# Questions for a Nanobody on SdhE

The target is SdhE from a Rhodospirillaceae bacterium, a small protein that helps attach the cofactor FAD to succinate dehydrogenase. The sequence used here may be one domain of it.

Target sequence: MSIDQAMDKRRRRLLFRCWHRGTKEVDILLGGFADAHVETMDDSELDKLEQLLEQNDIDLYNWITAKFPWPANIENEITAALSAFCAKGKHR

The binder is a nanobody, a single antibody domain that reads its target mainly through three loops, CDR1, CDR2 and CDR3.

Starting binder: EVQLVESGGGQVETGGSLRLSCQASGSVSRLLVWAWFRQRPGKEREFVATIAVRGGLRTYGSSVKGRFTISRDNAKSTVYLQMNSLKPEDTAVYYCYAHLRGSVSWGQGTQVTVSS

This is the structural model for those sequences.
């Protein structure tokens, strides 16, 4: 039994959590991102995504859609990739 | 402040290849990710690809996966988009995008035209 089994369960849980926040708009944004990214993330990147999922849906929606800037203490390469993946191409 | 300048656009036959470049000027120490977007005639701007400045994170839109490759050269503050097996539906203005800590920047766009 390899250590990769624990990481596979972790990724499956993250995919589930991203799709099942309970807010349709946020589920689509986070779920779509997770479908595209989670399989290839390393442990450090998964840590950052897990921390991000502690934020409430209203804040996440507003940050992802650029209605407000990401807080400096939260912003990292994962939040930046999420913003890029979900961007509609106009200014915020 | 970061300014982004795209180059490498042009006209190519179906099945051909082009390589786009985008170079950032100014301070890039806060750069987190690069991305490419495109706007096809009559369509909204759409995501093409992203690459993290650090680590191995790369992602592609479903319509370009397997044909396009995003890469970067951090020493030159440059991101690239290698576009192979081009189709008429790839005709668009291609935009460079940089997400820095605290801000985002967009390039002015470069036209790619794929003739049948």
């Amino acid at each position: 039994m390899s250590i990769d089994q624990a990481m596979d369960k972790r990724r499956r849980r993250l995919l589930f959590r991203c799709w099942h926040r309970g807010t349709k708009e946020v589920d689509i944004l986070l779920g779509g991102f997770a479908d595209a990214h989670v399989e290839t993330m390393d442990d450090s990147e998964l840590d950052k995504l897990e921390q991000l999922l502690e934020q409430n849906d209203i804040d996440l929606y507003n940050w992802i859609t650029a209605k407000f800037p990401w807080p400096a203490n939260i912003e990292n390469e994962i939040t930046a990739a999420l913003s890029a993946f979900c961007a509609k191409g106009k200014h915020r | 402040e970061v300014q982004l300048v795209e180059s490498g656009g042009g006209q190519v036959e179906t099945g051909g290849s082009l390589r786009l470049s985008c170079q950032a000027s100014g301070s890039v120490s806060r750069l987190l990710v690069w991305a490419w977007f495109r706007q096809r005639p009559g369509k909204e701007r759409e995501f093409v690809a992203t690459i993290a400045v650090r680590g191995g994170l790369r992602t592609y839109g479903s319509s370009v996966k397997g044909r396009f490759t995003i890469s970067r050269d951090n020493a030159k503050s440059t991101v690239y988009l290698q576009m192979n097996s081009l189709k008429p539906e790839d005709t668009a203005v291609y935009y460079c995008y940089a997400h820095l800590r605290g801000s985002v920047s967009w390039g002015q766009g470069t036209q790619v035209t794929v003739s049948s």

Residues are numbered sequentially along each chain. Structures and rankings alike are computed, not measured at the bench.

Now the site. Two stretches of target helix, one around Phe33 to Glu45 and one around Glu77 to Ala87, offer small greasy residues such as Ala80, Ala81 and Ala84. Around them sit His37 and acidic Asp42, Glu45, Glu75 and Glu77. What should a binder place against such a mixture? Each mutant below carries two swaps and is compared with the current lead, which at first is the starting binder.

## Leucine in place of Tyr97 and Arg101

Both positions lie in CDR3. In the binder, Tyr97 rests on target Ala84, while the Arg101 side chain hydrogen-bonds to the backbone of target Glu75 and lies against that residue. Can leucine do either job?

Result: the mutant ranks lower, and the current lead stays. Leu97 has no steady contact with the target; Leu101 still leans on Glu75 but makes no hydrogen bond. Leucine is smaller than tyrosine and has no aromatic ring, so the lost contact at Ala84 may contribute, though the pair cannot be separated.

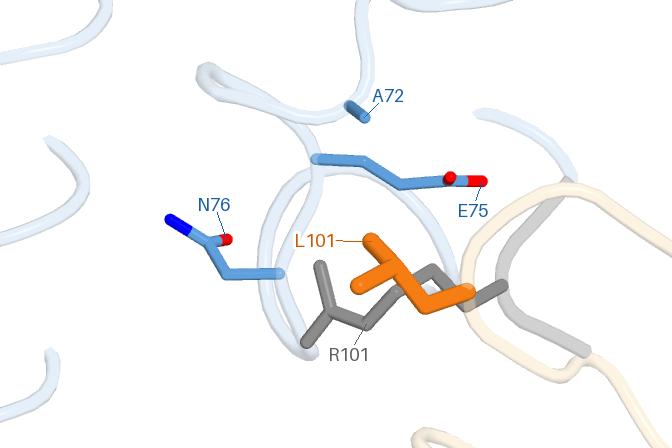
Close-up of leucine in place of Arg101, with the old side chain gray, the new one orange and target residues Ala72, Glu75 and Asn76 blue. Here and below, any dashes link polar atoms that lie close in one sampled model; a bond that most other predictions lack is treated as absent in the text.

## Tyrosine in place of Gly56, asparagine in place of Arg101

Gly56, in CDR2, only grazes target Glu45. Arg101 holds Glu75 as before. Does a large ring at 56 find something to grip, and can a shorter, uncharged side chain serve at 101?

Result: this mutant is predicted to bind worse than the current lead, which is kept. Neither new residue settles into a reliable modelled position, so there are no contacts to interpret. Tyrosine is far bulkier than glycine, and crowding at 56 is one possible reason.

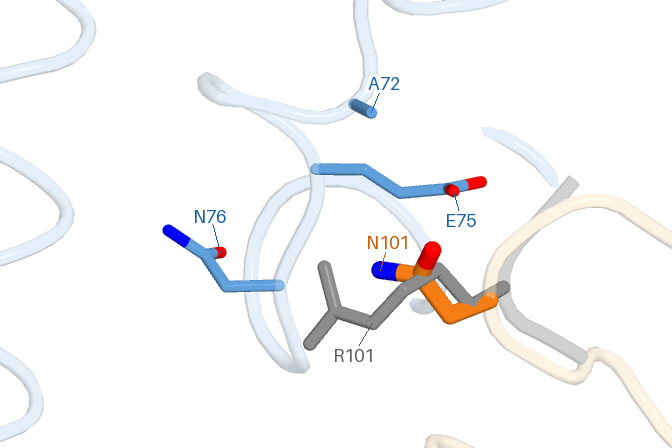
Close-up of asparagine in place of Arg101, near target residues Ala72, Glu75 and Asn76.

## Serine in place of Gly56, tyrosine in place of His99

Here is a smaller change at 56. In CDR3, His99 hydrogen-bonds to target Glu75 and touches Ala80. What do a small hydroxyl and a larger ring bring?

Result: computed binding goes up, and this mutant becomes the current lead. Ser56 hydrogen-bonds through its side chain to Glu45 and to the backbone of Thr40, and through its own backbone to Glu45. Tyr99 keeps the bond to Glu75 and reaches Ala80 and Ser83. Nearby, Leu57 gains a backbone hydrogen bond to Glu45 and Arg101 a salt bridge with Glu75. Serine is small and polar, which plausibly suits Glu45, but the two swaps share the credit.

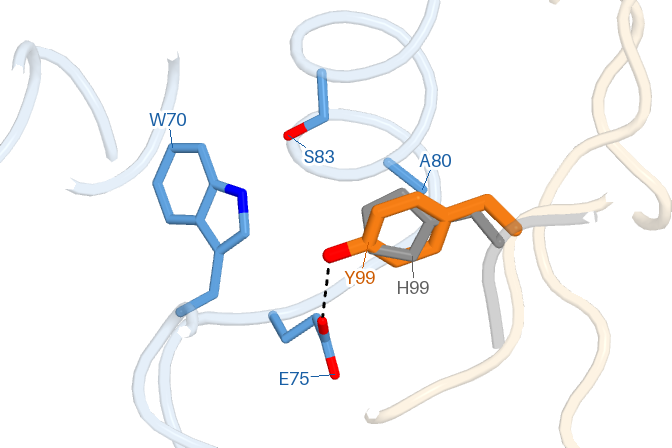
Close-up of tyrosine in place of His99, near target residues Trp70, Glu75, Ala80 and Ser83.

## Glutamine in place of Leu57, arginine in place of Gly102

Leu57, in CDR2, nestles against target His37 and Ala81, and its backbone bonds to Glu45. Gly102, in CDR3, just brushes Glu75. Would a polar side chain at 57 and a positive one at 102 be welcome?

Result: by the model, the mutant is far less likely to bind, so the lead is unchanged. Gln57 makes only glancing contact with His37, Thr40, Met41 and Glu45, and Ser56 loses its hydrogen bonds to Glu45. Arg102 does gain a backbone hydrogen bond to Glu75. Polar glutamine is probably a poor substitute for greasy leucine here.

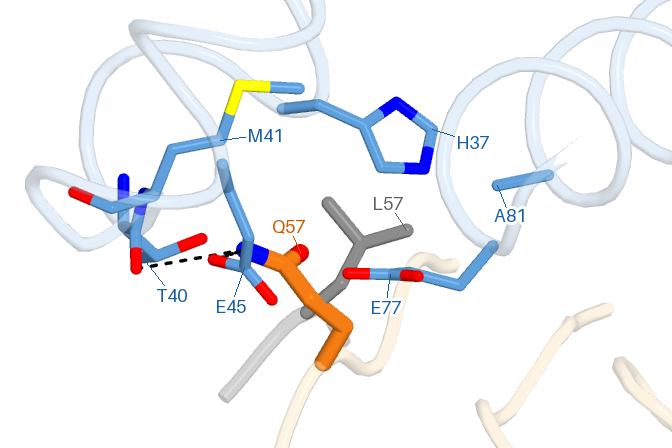
Close-up of glutamine in place of Leu57, near target residues His37, Thr40, Met41, Glu45, Glu77 and Ala81.

## Proline in place of Val33, glutamate in place of Ser56

Val33, in CDR1, sits on target Ala80 and Ala81. Ser56 bonds to Thr40 and Glu45. What happens when position 33 turns rigid and position 56 turns negative?

Result: the mutant ranks far lower and is set aside. Neither new residue can be placed with confidence. A negative charge at 56 would face acidic Asp42 and Glu45, so repulsion is a likely contributor, but proline may share the blame.

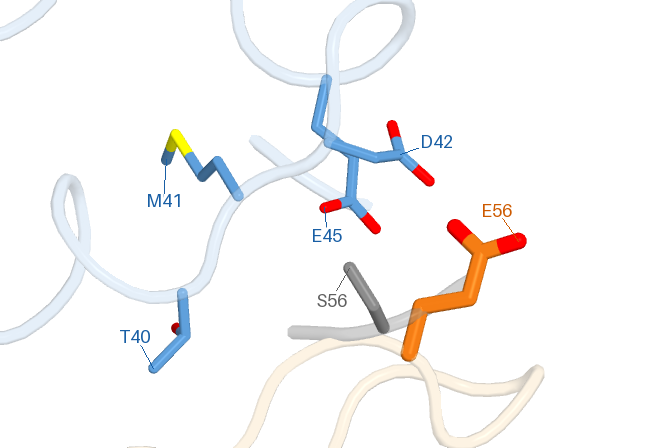
Close-up of glutamate in place of Ser56, laid onto the earlier design's pose near target residues Thr40, Met41, Asp42 and Glu45.

## Tyrosine in place of Leu57, phenylalanine in place of Arg101

Leu57 still covers His37 and Ala81. Arg101 now bonds to the backbone of Ala72 and Glu75 and forms a salt bridge with Glu75. Are two aromatic rings a fair exchange?

Result: the two swaps together are predicted to weaken binding greatly; the current lead stands. Yet Tyr57 hydrogen-bonds to His37 and touches Met41, Glu45 and Ala81 as well, while Phe101 still lies on Glu75. What disappears, besides the polar bonds of Arg101, is Ser56's hydrogen bonding to Glu45. Tyrosine is bulkier than leucine and may push its neighbor aside.

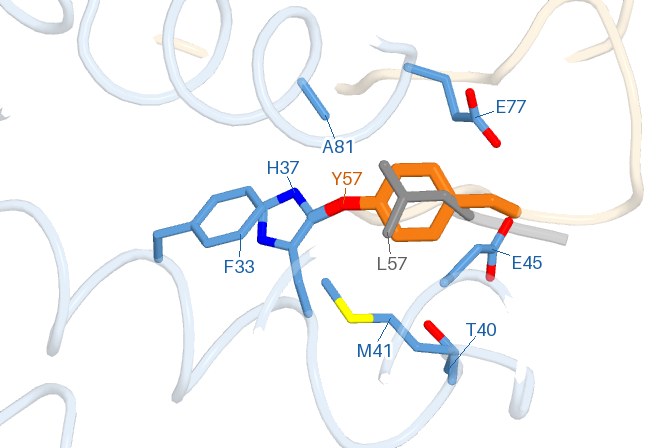
Close-up of tyrosine in place of Leu57, near target residues Phe33, His37, Thr40, Met41, Glu45, Glu77 and Ala81.

## Tyrosine in place of Leu57, methionine in place of Tyr97

The same swap at 57 now has a different partner. Tyr97 touches target Ala84. Does a flexible methionine there change the answer?

Result: computed binding goes down sharply, leaving the lead as it was. Neither new side chain has a dependable position, so the contacts explain little. The extra bulk at 57 is again a suspect, alongside the loss of the Tyr97 ring.

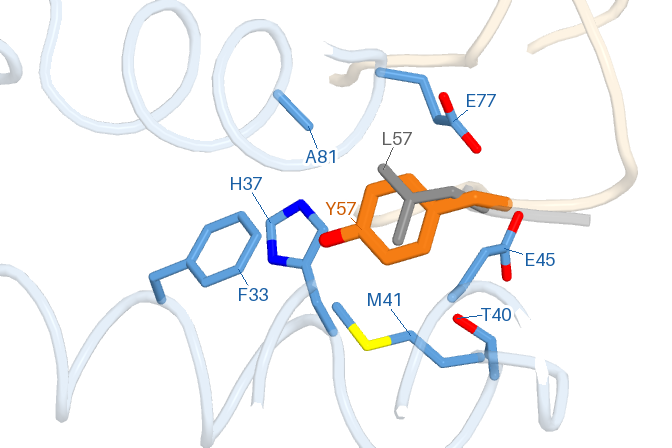
Close-up of tyrosine in place of Leu57, laid onto the earlier design's pose near target residues Phe33, His37, Thr40, Met41, Glu45, Glu77 and Ala81.

## Glycine in place of Thr59, serine in place of Tyr99

Thr59, at the end of CDR2, hydrogen-bonds to His37 and touches Ala36. Tyr99 bonds to Glu75 and covers Ala80 and Ser83. Both swaps strip side chain away. What is left to hold on with?

Result: the mutant is predicted to bind far better and becomes the current lead. Gly59 and Ser99 themselves make only faint contact. Around them, Thr50 now hydrogen-bonds to His37, Ser56 meets Asp42 and Arg58 lies on Thr40, although the Ser56 side chain gives up its bond to Glu45. Less bulk may let these neighbors settle, but the contacts do not fully explain so large a gain.

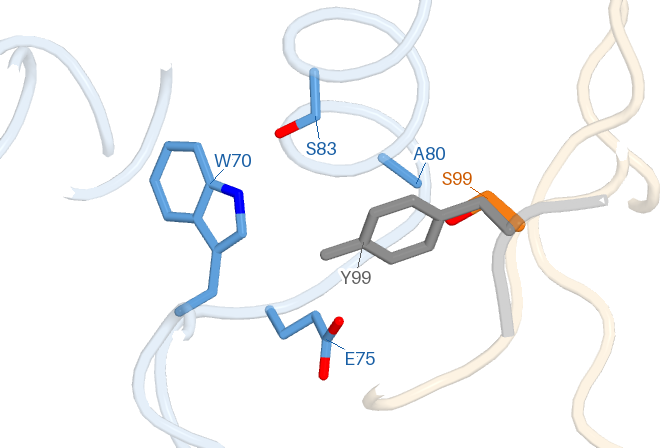
Close-up of serine in place of Tyr99, near target residues Trp70, Glu75, Ala80 and Ser83.

## Isoleucine in place of Val33, leucine in place of Arg58

Val33 now touches Glu77, Ala80 and Ala81. Arg58, in CDR2, bonds to Thr40 through its backbone and lies against it. Can both positions become greasier?

Result: this mutant ranks far below the current lead, which is retained. Ile33 keeps all its predecessor's contacts, and Leu58 keeps the backbone bond but not the packing. Leu32 loses Asn76 and Ala52 loses Glu77. Isoleucine is slightly larger than valine and may crowd this spot, but the contacts hardly account for the size of the drop.

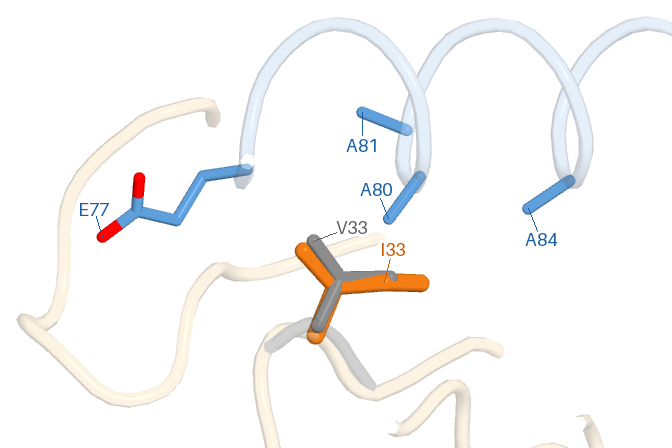
Close-up of isoleucine in place of Val33, near target residues Glu77, Ala80, Ala81 and Ala84.

## Tyrosine in place of Thr50, valine in place of Ser99

Thr50, in CDR2, bonds to His37 and touches Ala81. Ser99 merely brushes Ala80. Does filling out both positions help?

Result: a much weaker binder is predicted, and the lead is not replaced. Tyr50 keeps the bond and covers more of His37, and Val99 sits on Ala80. Elsewhere, Val33 loses Glu77, Phe37 loses Ala84 and Ser56 loses its bond to Asp42. The larger tyrosine may disturb these neighbors.

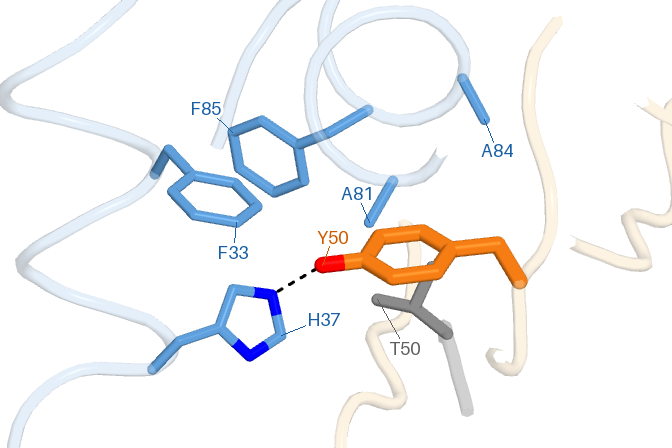
Close-up of tyrosine in place of Thr50, near target residues Phe33, His37, Ala81, Ala84 and Phe85.

## Phenylalanine in place of Ser99, serine in place of Arg101

Ser99 offers little contact, while Arg101 bonds to the backbone of Ala72 and Glu75. Can a ring at 99 make up for a shorter side chain at 101?

Result: the mutant ranks about level with the current lead, which stays. Phe99 covers Ala80 and Ser83, and Ser101 still bonds to Glu75. Against that, Gly102 loses its backbone bond to Glu75 and Leu32 its contact with Asn76. Gains and losses may simply offset.

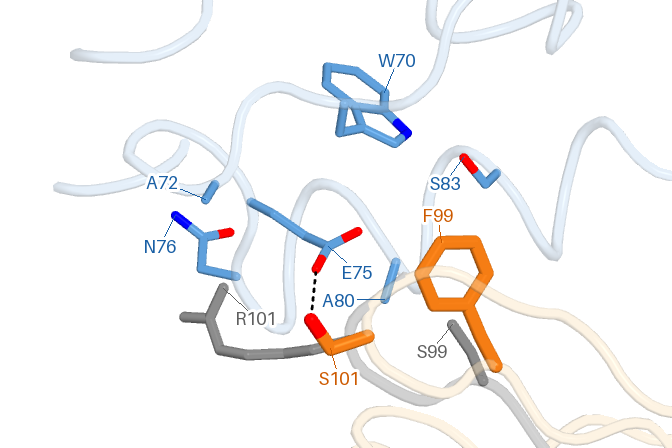
Close-up of phenylalanine in place of Ser99 and serine in place of Arg101, near target residues Trp70, Ala72, Glu75, Asn76, Ala80 and Ser83.

## Serine in place of Arg58, asparagine in place of Gly102

Arg58 meets Thr40 through both backbone and side chain. Gly102 bonds to Glu75 through its backbone. How much do the side chains matter?

Result: predicted binding hardly moves, so the lead remains. Ser58 keeps the backbone bond without the packing. Asn102 adds a side-chain bond to Glu75, another to the backbone of Trp70, and contact with Pro69. Those additions bring no clear predicted benefit, and the contacts do not say why.

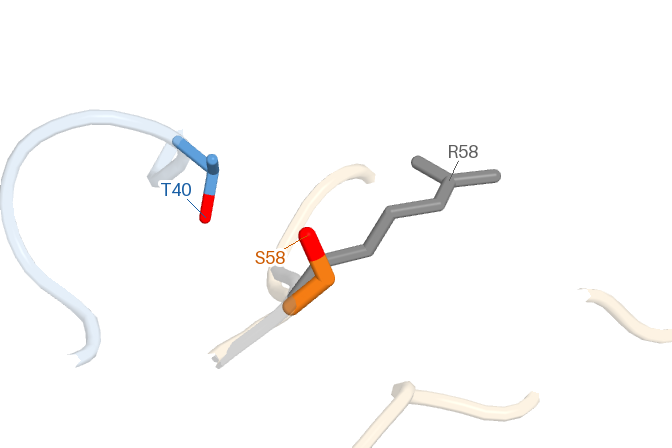
Close-up of serine in place of Arg58, near target residue Thr40.

## Histidine in place of Ala52 and Gly55

Both positions are in CDR2. Ala52 touches Glu77, and Gly55 skims Asp42 and Glu45. Could histidines exploit all that acid?

Result: the model makes this mutant far less likely to bind, and the lead holds. Neither histidine finds a trustworthy position. Both are much larger than the residues they replace, so crowding is a reasonable inference.

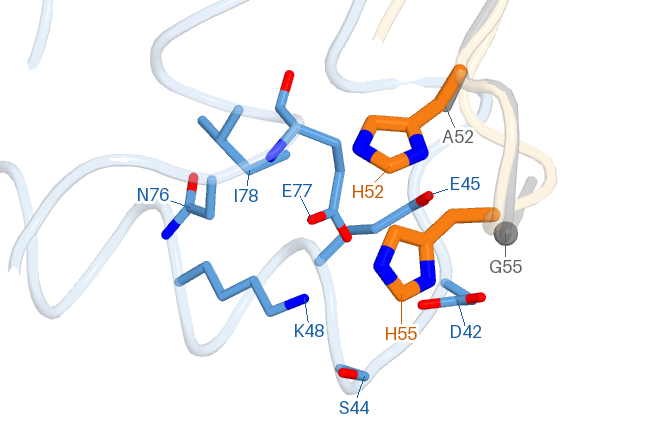
Close-up of histidine in place of Ala52 and Gly55, laid onto the earlier design's pose near target residues Asp42, Ser44, Glu45, Lys48, Asn76, Glu77 and Ile78.

## Tryptophan in place of Arg54, methionine in place of Arg101

Arg54, in CDR2, lightly touches Glu45 and Glu77. Arg101 keeps its bonds to Ala72 and Glu75. What if both positive charges go?

Result: no real change is predicted, and the current lead is kept. Trp54 brushes Glu45, and Met101 lies on Glu75 without hydrogen bonds. Methionine's greasy length may preserve enough contact.

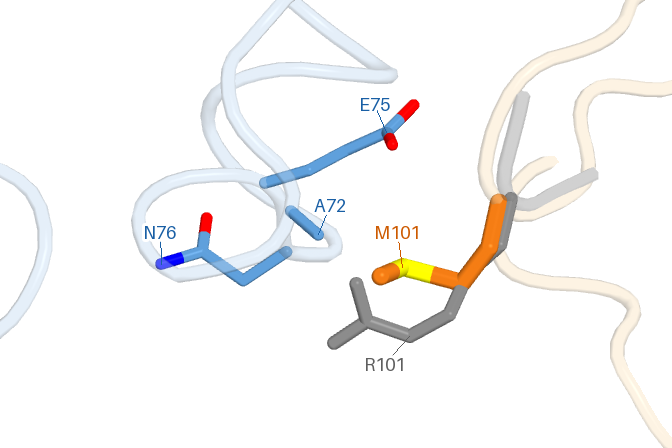
Close-up of methionine in place of Arg101, near target residues Ala72, Glu75 and Asn76.

## Lysine in place of Leu32, threonine in place of Arg58

Leu32, in CDR1, covers Asn76 and Ala80. Arg58 meets Thr40. Does a positive charge at 32 profit from the nearby acids?

Result: the swaps are predicted to weaken binding severely, so the lead is untouched. Neither new residue is placed reliably. Charged lysine is probably a poor match for Ala80, though threonine's part is unresolved.

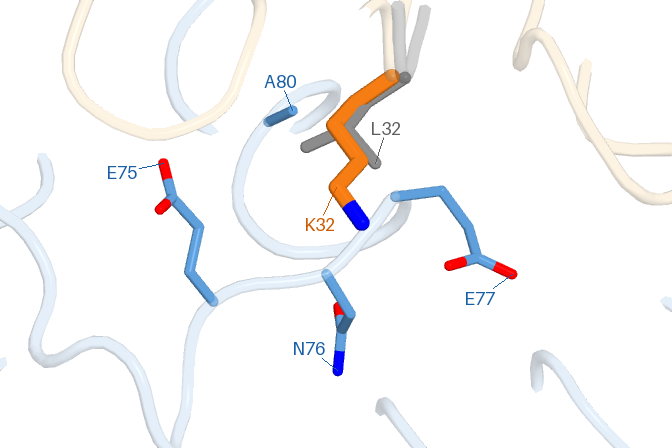
Close-up of lysine in place of Leu32, near target residues Glu75, Asn76, Glu77 and Ala80.

## Lysine in place of Arg58, serine in place of Gly102

One positive charge replaces another at 58, and a small hydroxyl arrives at 102. Does Thr40 or Glu75 notice?

Result: the mutant and the current lead rank about equally, and the lead stays. Lys58 keeps both the backbone bond and the packing on Thr40; Ser102 keeps the backbone bond to Glu75. Similar charge and modest size fit this quiet outcome.

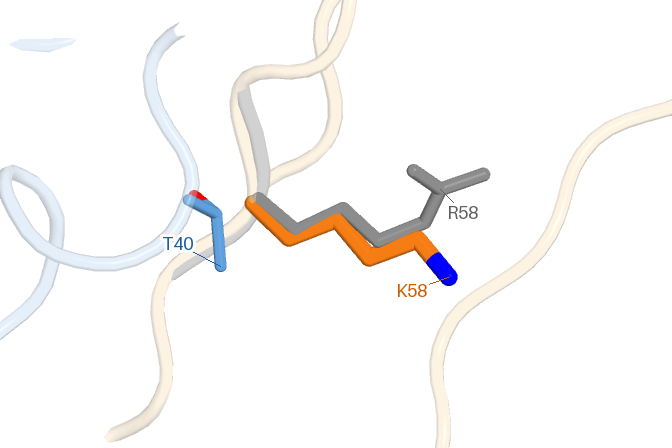
Close-up of lysine in place of Arg58, near target residue Thr40.

## Isoleucine in place of Ala52, tryptophan in place of Leu57

Ala52 touches Glu77. Leu57 covers His37, Met41 and Ala81, with its backbone bonded to Glu45. Can larger greasy groups cover more?

Result: computed binding falls steeply, and the current lead survives. Trp57 does spread widely, from Phe33 to Ala81, and bonds to Thr40, while Ile52 reaches Glu45 and Glu77. But Thr50 loses its bond to His37, Ser56 loses Asp42, and the backbone bond from 57 to Glu45 is gone. The added bulk may displace these partners.

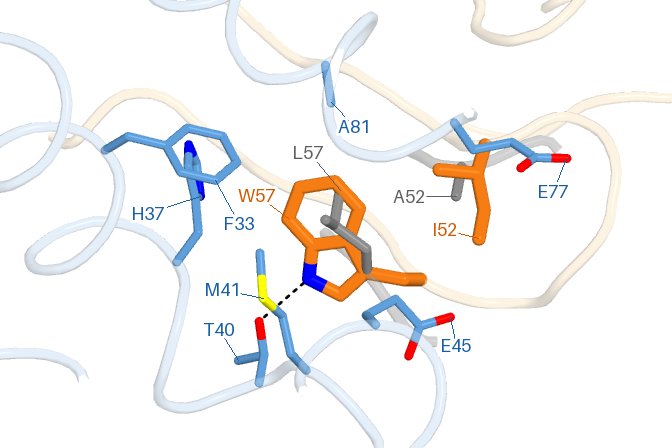
Close-up of tryptophan in place of Leu57 and isoleucine in place of Ala52, near target residues Phe33, His37, Thr40, Met41, Glu45, Glu77 and Ala81.

## The best design

The overall best is the mutant with Gly59 and Ser99, which also carries the earlier Ser56. It ranks far better than the starting binder.

Final binder: EVQLVESGGGQVETGGSLRLSCQASGSVSRLLVWAWFRQRPGKEREFVATIAVRGSLRGYGSSVKGRFTISRDNAKSTVYLQMNSLKPEDTAVYYCYASLRGSVSWGQGTQVTVSS

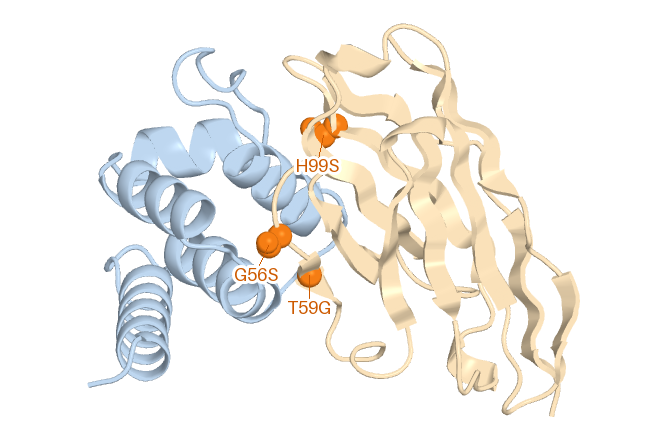
The whole final complex, target pale blue and binder pale orange, with the side chains that differ from the start as orange spheres.

## What this target wants from a binder

The predictions favor a compact, greasy center. Leu32, Val33 and Leu57 cover Ala80, Ala81 and His37, and every mutant changing one of them ranks far lower, though always with a second swap aboard. Tyr97 on Ala84 also looks worth keeping, with the same caution.

Around that center, small residues are favored. Ala52 and Thr50 fare badly in mutants that enlarge them. Position 56 seems to want a small polar side chain near Asp42 and Glu45, not a bulky or negative one. Glycine at 59 belongs to the best design, but its share of the gain is not isolated from that of Ser99.

The edges are more forgiving. Position 58 accepts serine or lysine, 102 accepts serine or asparagine, and 101 accepts serine or methionine, each in a pair that ranks level. Backbone bonds to Thr40 and Glu75 may explain some of this tolerance at 58 and 102.

What should a designer avoid? Bulk in the tight parts of CDR2, negative charge beside the target's acids, and polar or charged side chains over its alanines. Above all, do not equate more contact with better binding: the broad reach of Trp57 accompanies one of the steep predicted losses.